User: The target is a gamma-glutamylcyclotransferase from Bacillota: MRYYFAYGSNMNLEQMARRCPDAEAVGRCVLKDYRLAFRGNRTGWGVASILPEPGKEVQGLLWKITPKCEKSLDFYEGYPNLYGKKEVTVRTKTGEQANVAVYQLH
The starting binder is: VKKIKKYTLKEAKEALEAFENGEGEISEIKNLADFLVSIVKEKSFEGLEIDFEEEDLESKQPLLVAAQYLYNLAQLREIFDQ

This is the structural model for those sequences.
């Protein structure tokens, strides 16, 4: 199991349950020193991205995911070509959680 | 039929920033999301400083993604902020 931070479509519980049945929603959390951006690409798809920005925050949902779930998410996100993946620390109601995976648009 | 609260670009940006900081009422989050959907559906951006210079058919998609984020955020606050 590992932690994963969702700031887009995977904040939707029903959609995530279909995409990753073994995932467990932990709770709302905050990614500090990032800002949320909404962009179009050249193919006309709308995408969400996060960009480093001191003093800003992104609201999202913290998940616990299995390795099978992570492989499914990698496919959905087009990792590594469309989205990169990195580890961050998020703040939850119970404290900070380190080693959280997040997908970030290249 | 449905009353949609209207925003200037400045008001929309300030509201979004407030919601990203965990502020604002759930109904206010939904109001902004409804507004973003409405301007996409009307296919008009007069009175907004949102630029569609490329004239791409899908240039409105970032607004739809933003609206979806706001709906998701409102749902999560309803579920987890009880």
How does it sit?

Reply: Every structure and outcome here is computed, not measured. The binder's third helix makes most contacts. Its Pro62, Val65, Ala66 and Tyr69 surround target Phe38, while its Leu76 and Phe80 meet target Arg28 and Leu61. On the first helix, binder Glu17 pairs with target Lys56.

User: Take this as the baseline. What do binder mutations leucine 16 to phenylalanine and leucine 76 to alanine do to binding?

Reply: Nothing, predictions suggest. Phe16 reaches target Leu36 and Phe38, while Ala76 gives up target Met11, Leu13 and Leu61. Gain and loss may cancel.

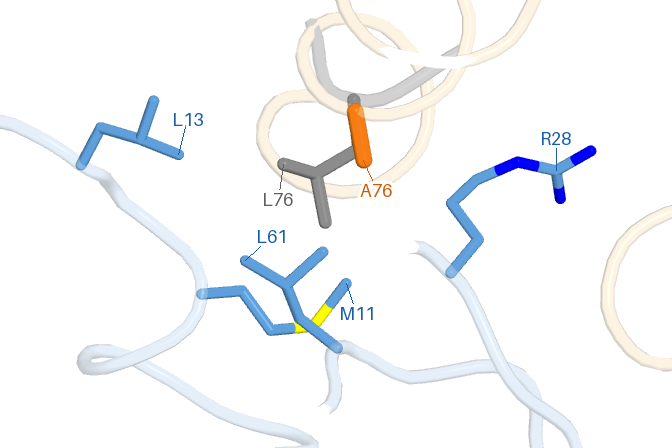
Leucine 76 to alanine beside target Met11, Leu13, Arg28 and Leu61, with old side chain gray, new orange and target blue. Dashes in these pictures mark polar contacts in a single prediction; the text goes by what most predictions agree on, which may be fewer bonds.

User: Which binds tighter, the baseline or arginine 77 to isoleucine?

Reply: The variant, as modelled, and it becomes the baseline. Isoleucine still touches target Arg28, probably benefiting from the removal of like-charge repulsion. Binder Leu73 also gains target Gln59.

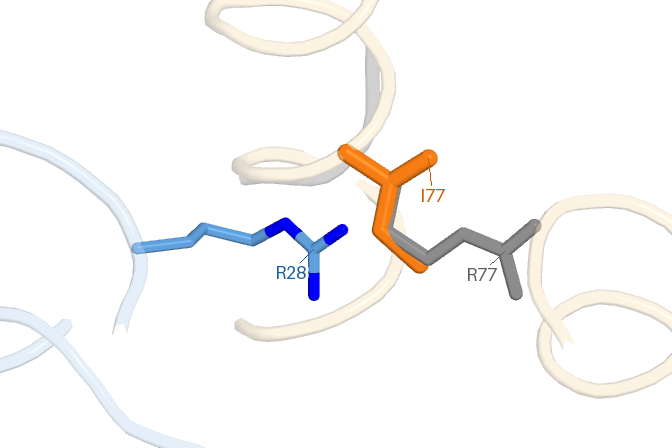
Arginine 77 to isoleucine beside target Arg28.

User: True or false: lysine 41 to asparagine, glutamine 61 to glutamate and proline 62 to threonine together beat the baseline.

Reply: False, a tie is predicted. Binder position 41 stays off the interface, Glu61 trades target Trp45 for Gly46, and Thr62 keeps proline's contacts.

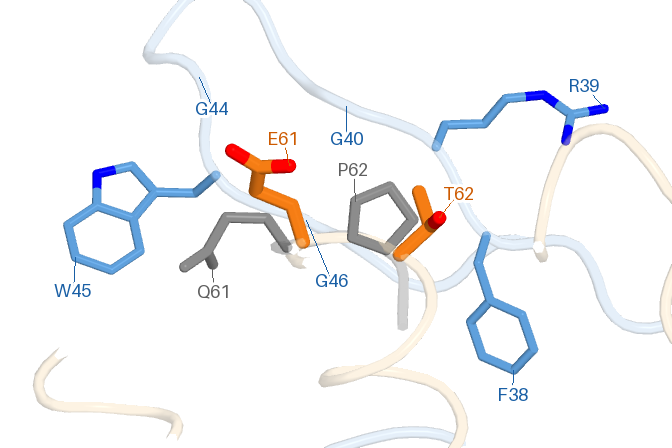
Proline 62 to threonine and glutamine 61 to glutamate near target Phe38, Arg39 and Trp45.

User: Would binding suffer with leucine 76 to asparagine?

Reply: No, it is expected to hold steady. Asparagine loses target Leu13 but hydrogen-bonds to the backbone of target Met11, perhaps compensating.

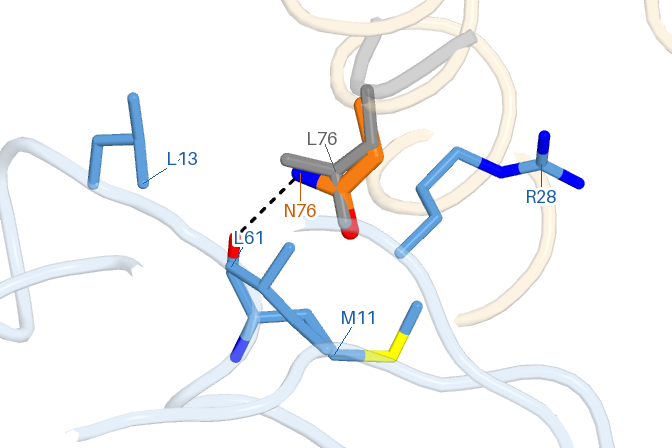
Leucine 76 to asparagine beside target Met11, Leu13, Arg28 and Leu61.

User: Are glutamate 49 to tryptophan, phenylalanine 80 to leucine and aspartate 81 to serine likely to strengthen binding?

Reply: No, predicted binding falls sharply. Both acids lose salt bridges, to target Lys56 and Arg28 respectively, and Leu80 only grazes target Gly27 and Leu61, where the ring rested. Any of these could be responsible.

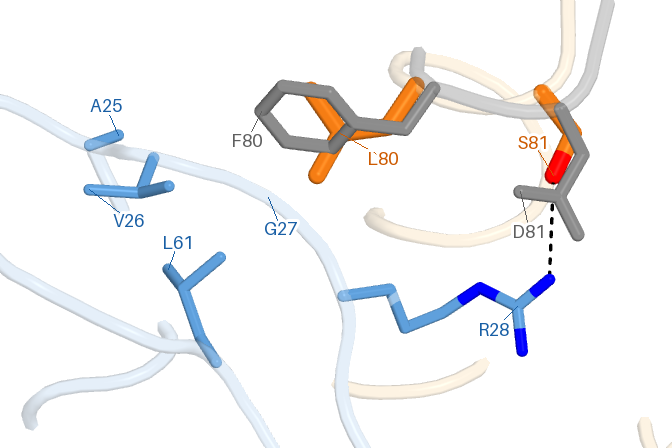
Phenylalanine 80 to leucine and aspartate 81 to serine near target Gly27, Arg28 and Leu61.

User: Briefly, what follows from phenylalanine 52 to isoleucine, glutamine 61 to proline and leucine 76 to asparagine?

Reply: No predicted change. Ile52, in a binder loop, retains target Phe38, Pro61 adds target Gly44, and Asn76 repeats its backbone hydrogen bond.

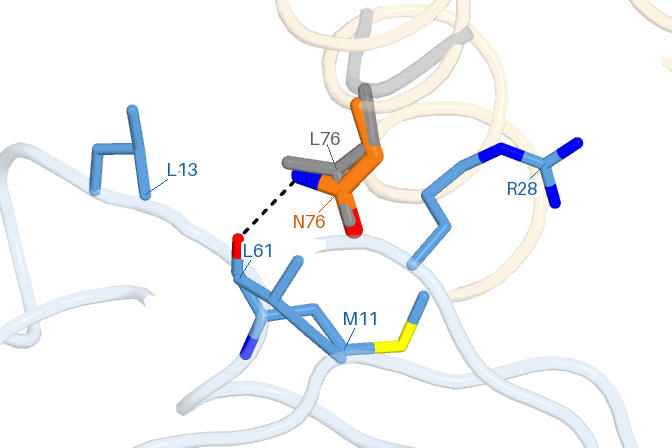
Leucine 76 to asparagine near target Met11 and Leu61.

User: Which binds tighter, the baseline or proline 62 to threonine, alanine 66 to isoleucine and leucine 76 to glutamine?

Reply: The baseline, by prediction. Gln76 bonds to the target Met11 backbone, but Thr62 loses target Arg39 and binder Tyr69 loses target Phe38. Branched Ile66 may crowd that ring, though this trial cannot isolate it.

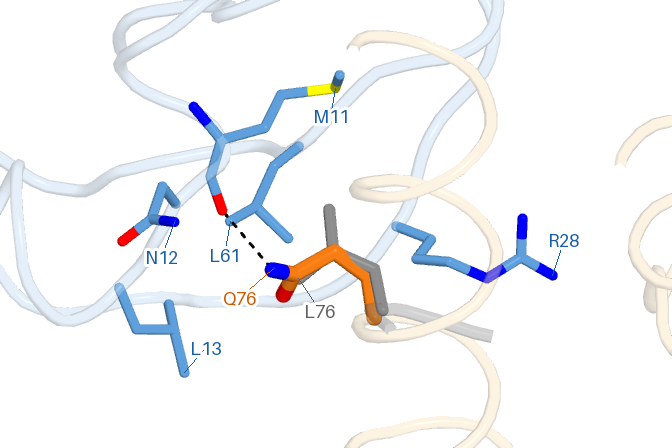
Leucine 76 to glutamine near target Met11, Leu13 and Arg28.

User: True or false: leucine 73 to glutamine with leucine 76 to glutamate outperforms the baseline.

Reply: False, it is predicted to do far worse, with no reliable placement on the target. Both leucines touched target Met11. Removing them while introducing a charge may be too much for this greasy patch.

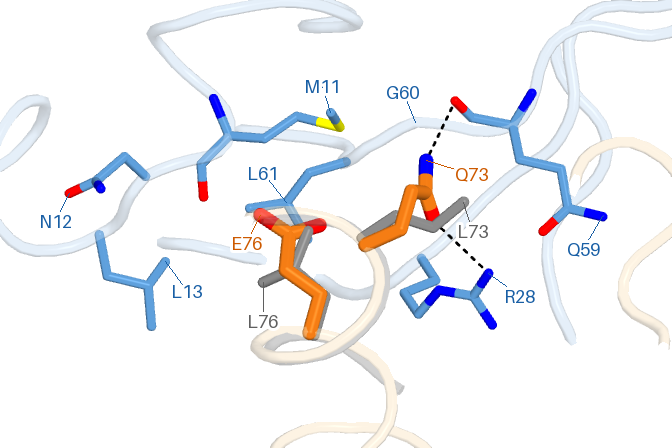
Leucine 76 to glutamate and leucine 73 to glutamine near target Met11, Gln59 and Leu61.

User: Would glutamine 61 to proline alone hurt binding?

Reply: No, modelled binding holds. Proline keeps target Trp45 and adds Gly44, and its rigidity is often tolerated near a helix's start.

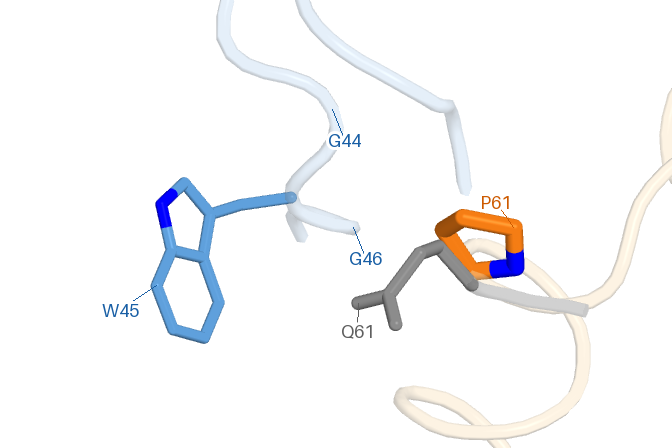
Glutamine 61 to proline beside target Gly44, Trp45 and Gly46.

User: Are proline 62 to alanine, glutamine 68 to glutamate and isoleucine 77 to arginine likely to help?

Reply: Yes, predicted binding improves, making this the baseline. Ala62 keeps target Phe38 and Arg39, Glu68 brushes target Ser9, and Arg77 again faces target Arg28. The binder shifts, bringing its Glu58 and Gln61 against target Gly40. That may outweigh the restored repulsion, but no single mutation can be credited.

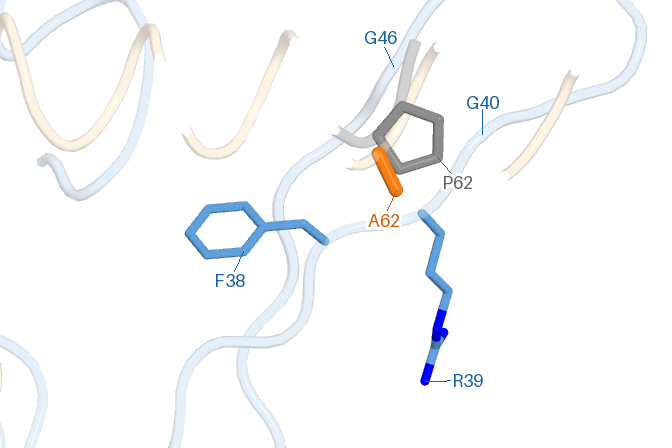
Proline 62 to alanine near target Phe38, Arg39 and Gly40.

User: What does arginine 77 to tyrosine bring?

Reply: Decline, and a steep one in the predictions. Tyrosine hydrogen-bonds to target Arg28, but the binder moves, losing Glu20's bond to target Gln59 and Gln61's contact with target Gly40. The ring may disturb the seating.

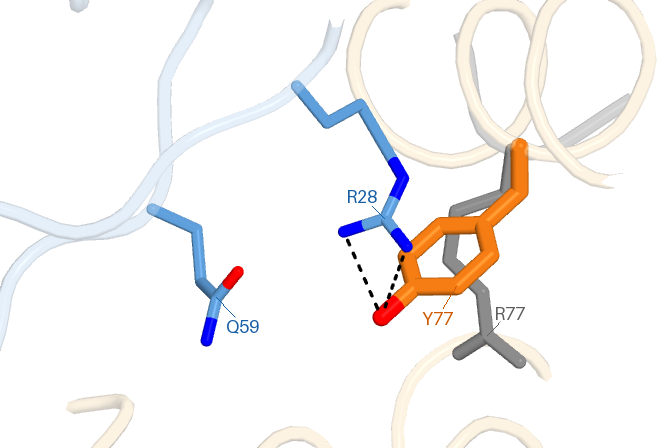
Arginine 77 to tyrosine near target Arg28 and Gln59.

User: Which binds tighter, the baseline or phenylalanine 52 to isoleucine with lysine 60 to glutamate?

Reply: The baseline, by a wide predicted margin. Neither position steadily touches the target before or after, so the contacts leave this unexplained.

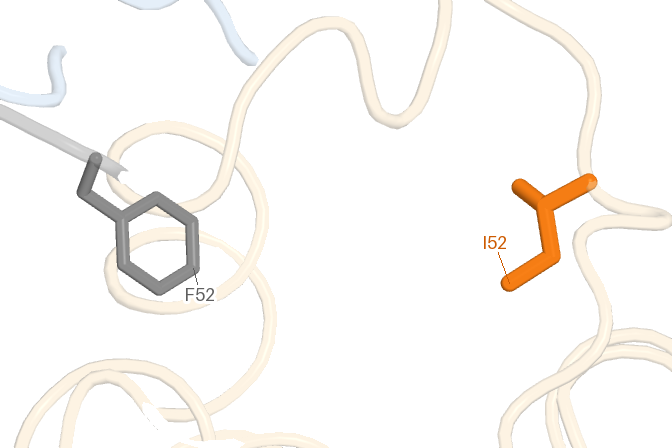
Phenylalanine 52 to isoleucine, with the old binder overlaid on the new pose and no target residue close enough to draw.

User: True or false: glutamate 20 to glutamine with leucine 76 to asparagine beats the baseline.

Reply: True, as computed, and both carry forward. Gln20 gives up a salt bridge to target Lys56, but lies against target Val58 and adds a hydrogen bond to the Gln59 backbone. Its amide can donate where glutamate cannot. Asn76 again bonds to target Met11. Its earlier tie hints that Gln20 matters, though that was on another baseline.

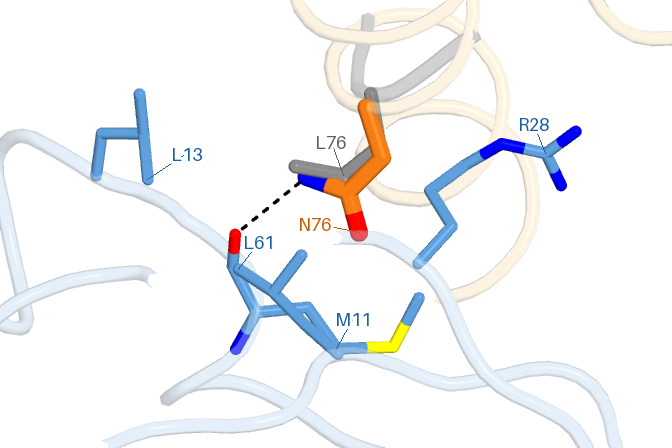
Leucine 76 to asparagine among target Met11, Leu13, Arg28 and Leu61.

User: Would binding suffer with tyrosine 69 to phenylalanine, leucine 73 to tryptophan and glutamine 75 to leucine?

Reply: Yes, heavily, predictions say. Trp73 adds target Gln59, but Phe69 lacks the hydroxyl that bonded to that residue's backbone. Leu75 drops hydrogen bonds to target Leu13 and Glu14, and binder Gln20 loses its bonds to target Gln59. Added packing apparently cannot replace these polar links.

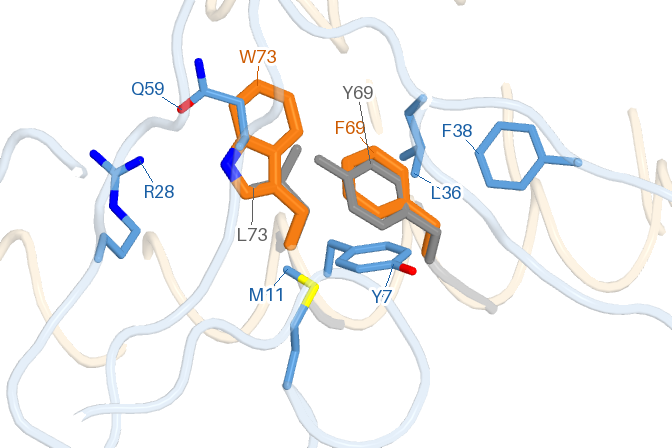
Tyrosine 69 to phenylalanine and leucine 73 to tryptophan near target Met11, Phe38 and Gln59.

User: Is valine 65 to alanine likely to strengthen binding?

Reply: No, it is predicted to be neutral. Alanine loses target Ala48 but keeps Phe38, Gly46 and Val47, so a methyl group seems sufficient.

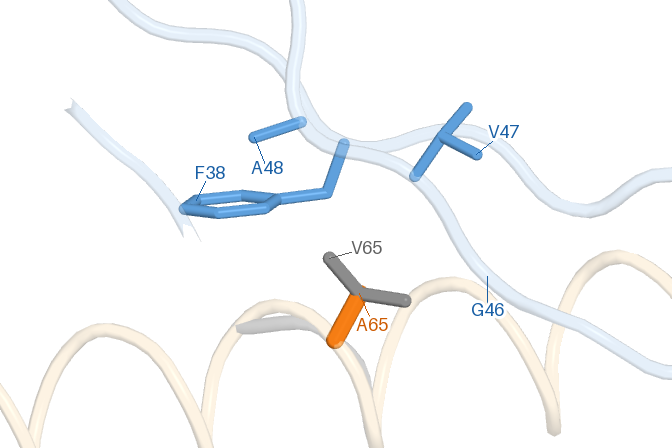
Valine 65 to alanine beside target Phe38, Gly46, Val47 and Ala48.

User: Briefly, what comes of alanine 62 to isoleucine and tyrosine 69 to aspartate?

Reply: A large predicted decline. Ile62 keeps alanine's contacts, whereas Asp69 loses target Phe38 and Gln59 and only skims Tyr7, Met11 and Leu36. A short, charged side chain in this hydrophobic site is the likelier cause.

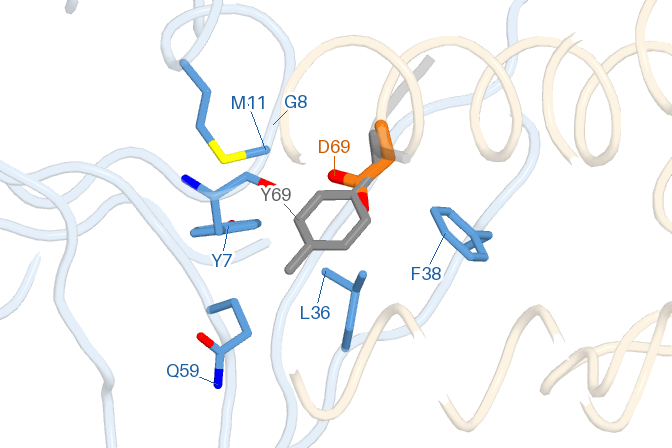
Tyrosine 69 to aspartate near target Tyr7, Met11, Leu36 and Phe38.

User: Which binds tighter, the baseline or asparagine 21 to tyrosine with leucine 73 to valine?

Reply: The baseline is predicted to. Tyr21, on the first helix, settles against target Lys56 and Glu57, but shorter Val73 scarcely reaches target Met11. Binder Gln20 and Asn72 each lose a hydrogen bond, possibly outweighing the gain.

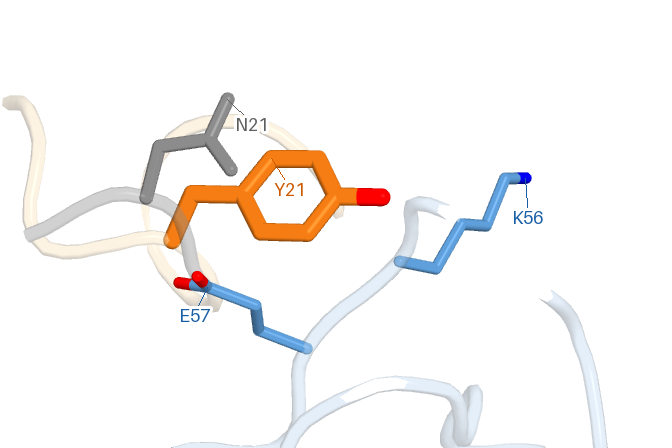
Asparagine 21 to tyrosine beside target Lys56 and Glu57.

User: True or false: alanine 66 to methionine outperforms the baseline.

Reply: False, they tie in the models. Flexible methionine touches only target Phe38, as alanine did, so the extra length seems to add little.

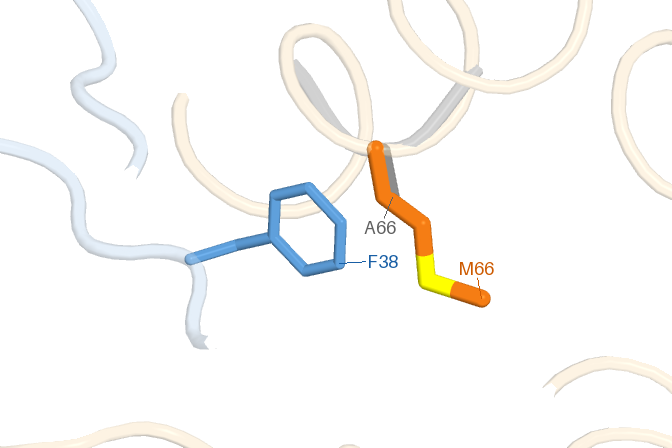
Alanine 66 to methionine beside target Phe38.

User: Which design is best overall?

Reply: The one carrying Gln20, Ala62, Glu68 and Asn76, predicted to bind far better than the start: VKKIKKYTLKEAKEALEAFQNGEGEISEIKNLADFLVSIVKEKSFEGLEIDFEEEDLESKQALLVAAEYLYNLAQNREIFDQ

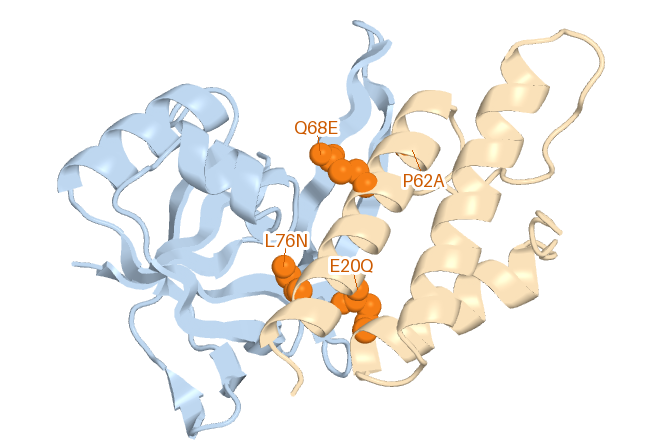
The final complex, with target pale blue, binder pale orange and side chains that differ from the start as orange spheres.

User: What does this target want from a binder?

Reply: The predictions favor a helix covering target Phe38 and Met11, secured by hydrogen bonds to the target's backbone. On the binder, that means Tyr69 with both ring and hydroxyl, Leu73 against target Met11, and amides at 20, 72 and 75. Position 76 accepts leucine or asparagine. Phe80 and Asp81 supply packing and a salt bridge at target Arg28. Small side chains suffice at 62, 65 and 66, and 61 is tolerant.

The predictions disfavor tyrosine at 77. On evidence from combined mutations only, they also argue against acids at 69 or 76, replacing Leu73, shrinking Phe80 and Asp81, and trading hydrogen bonds for bulk.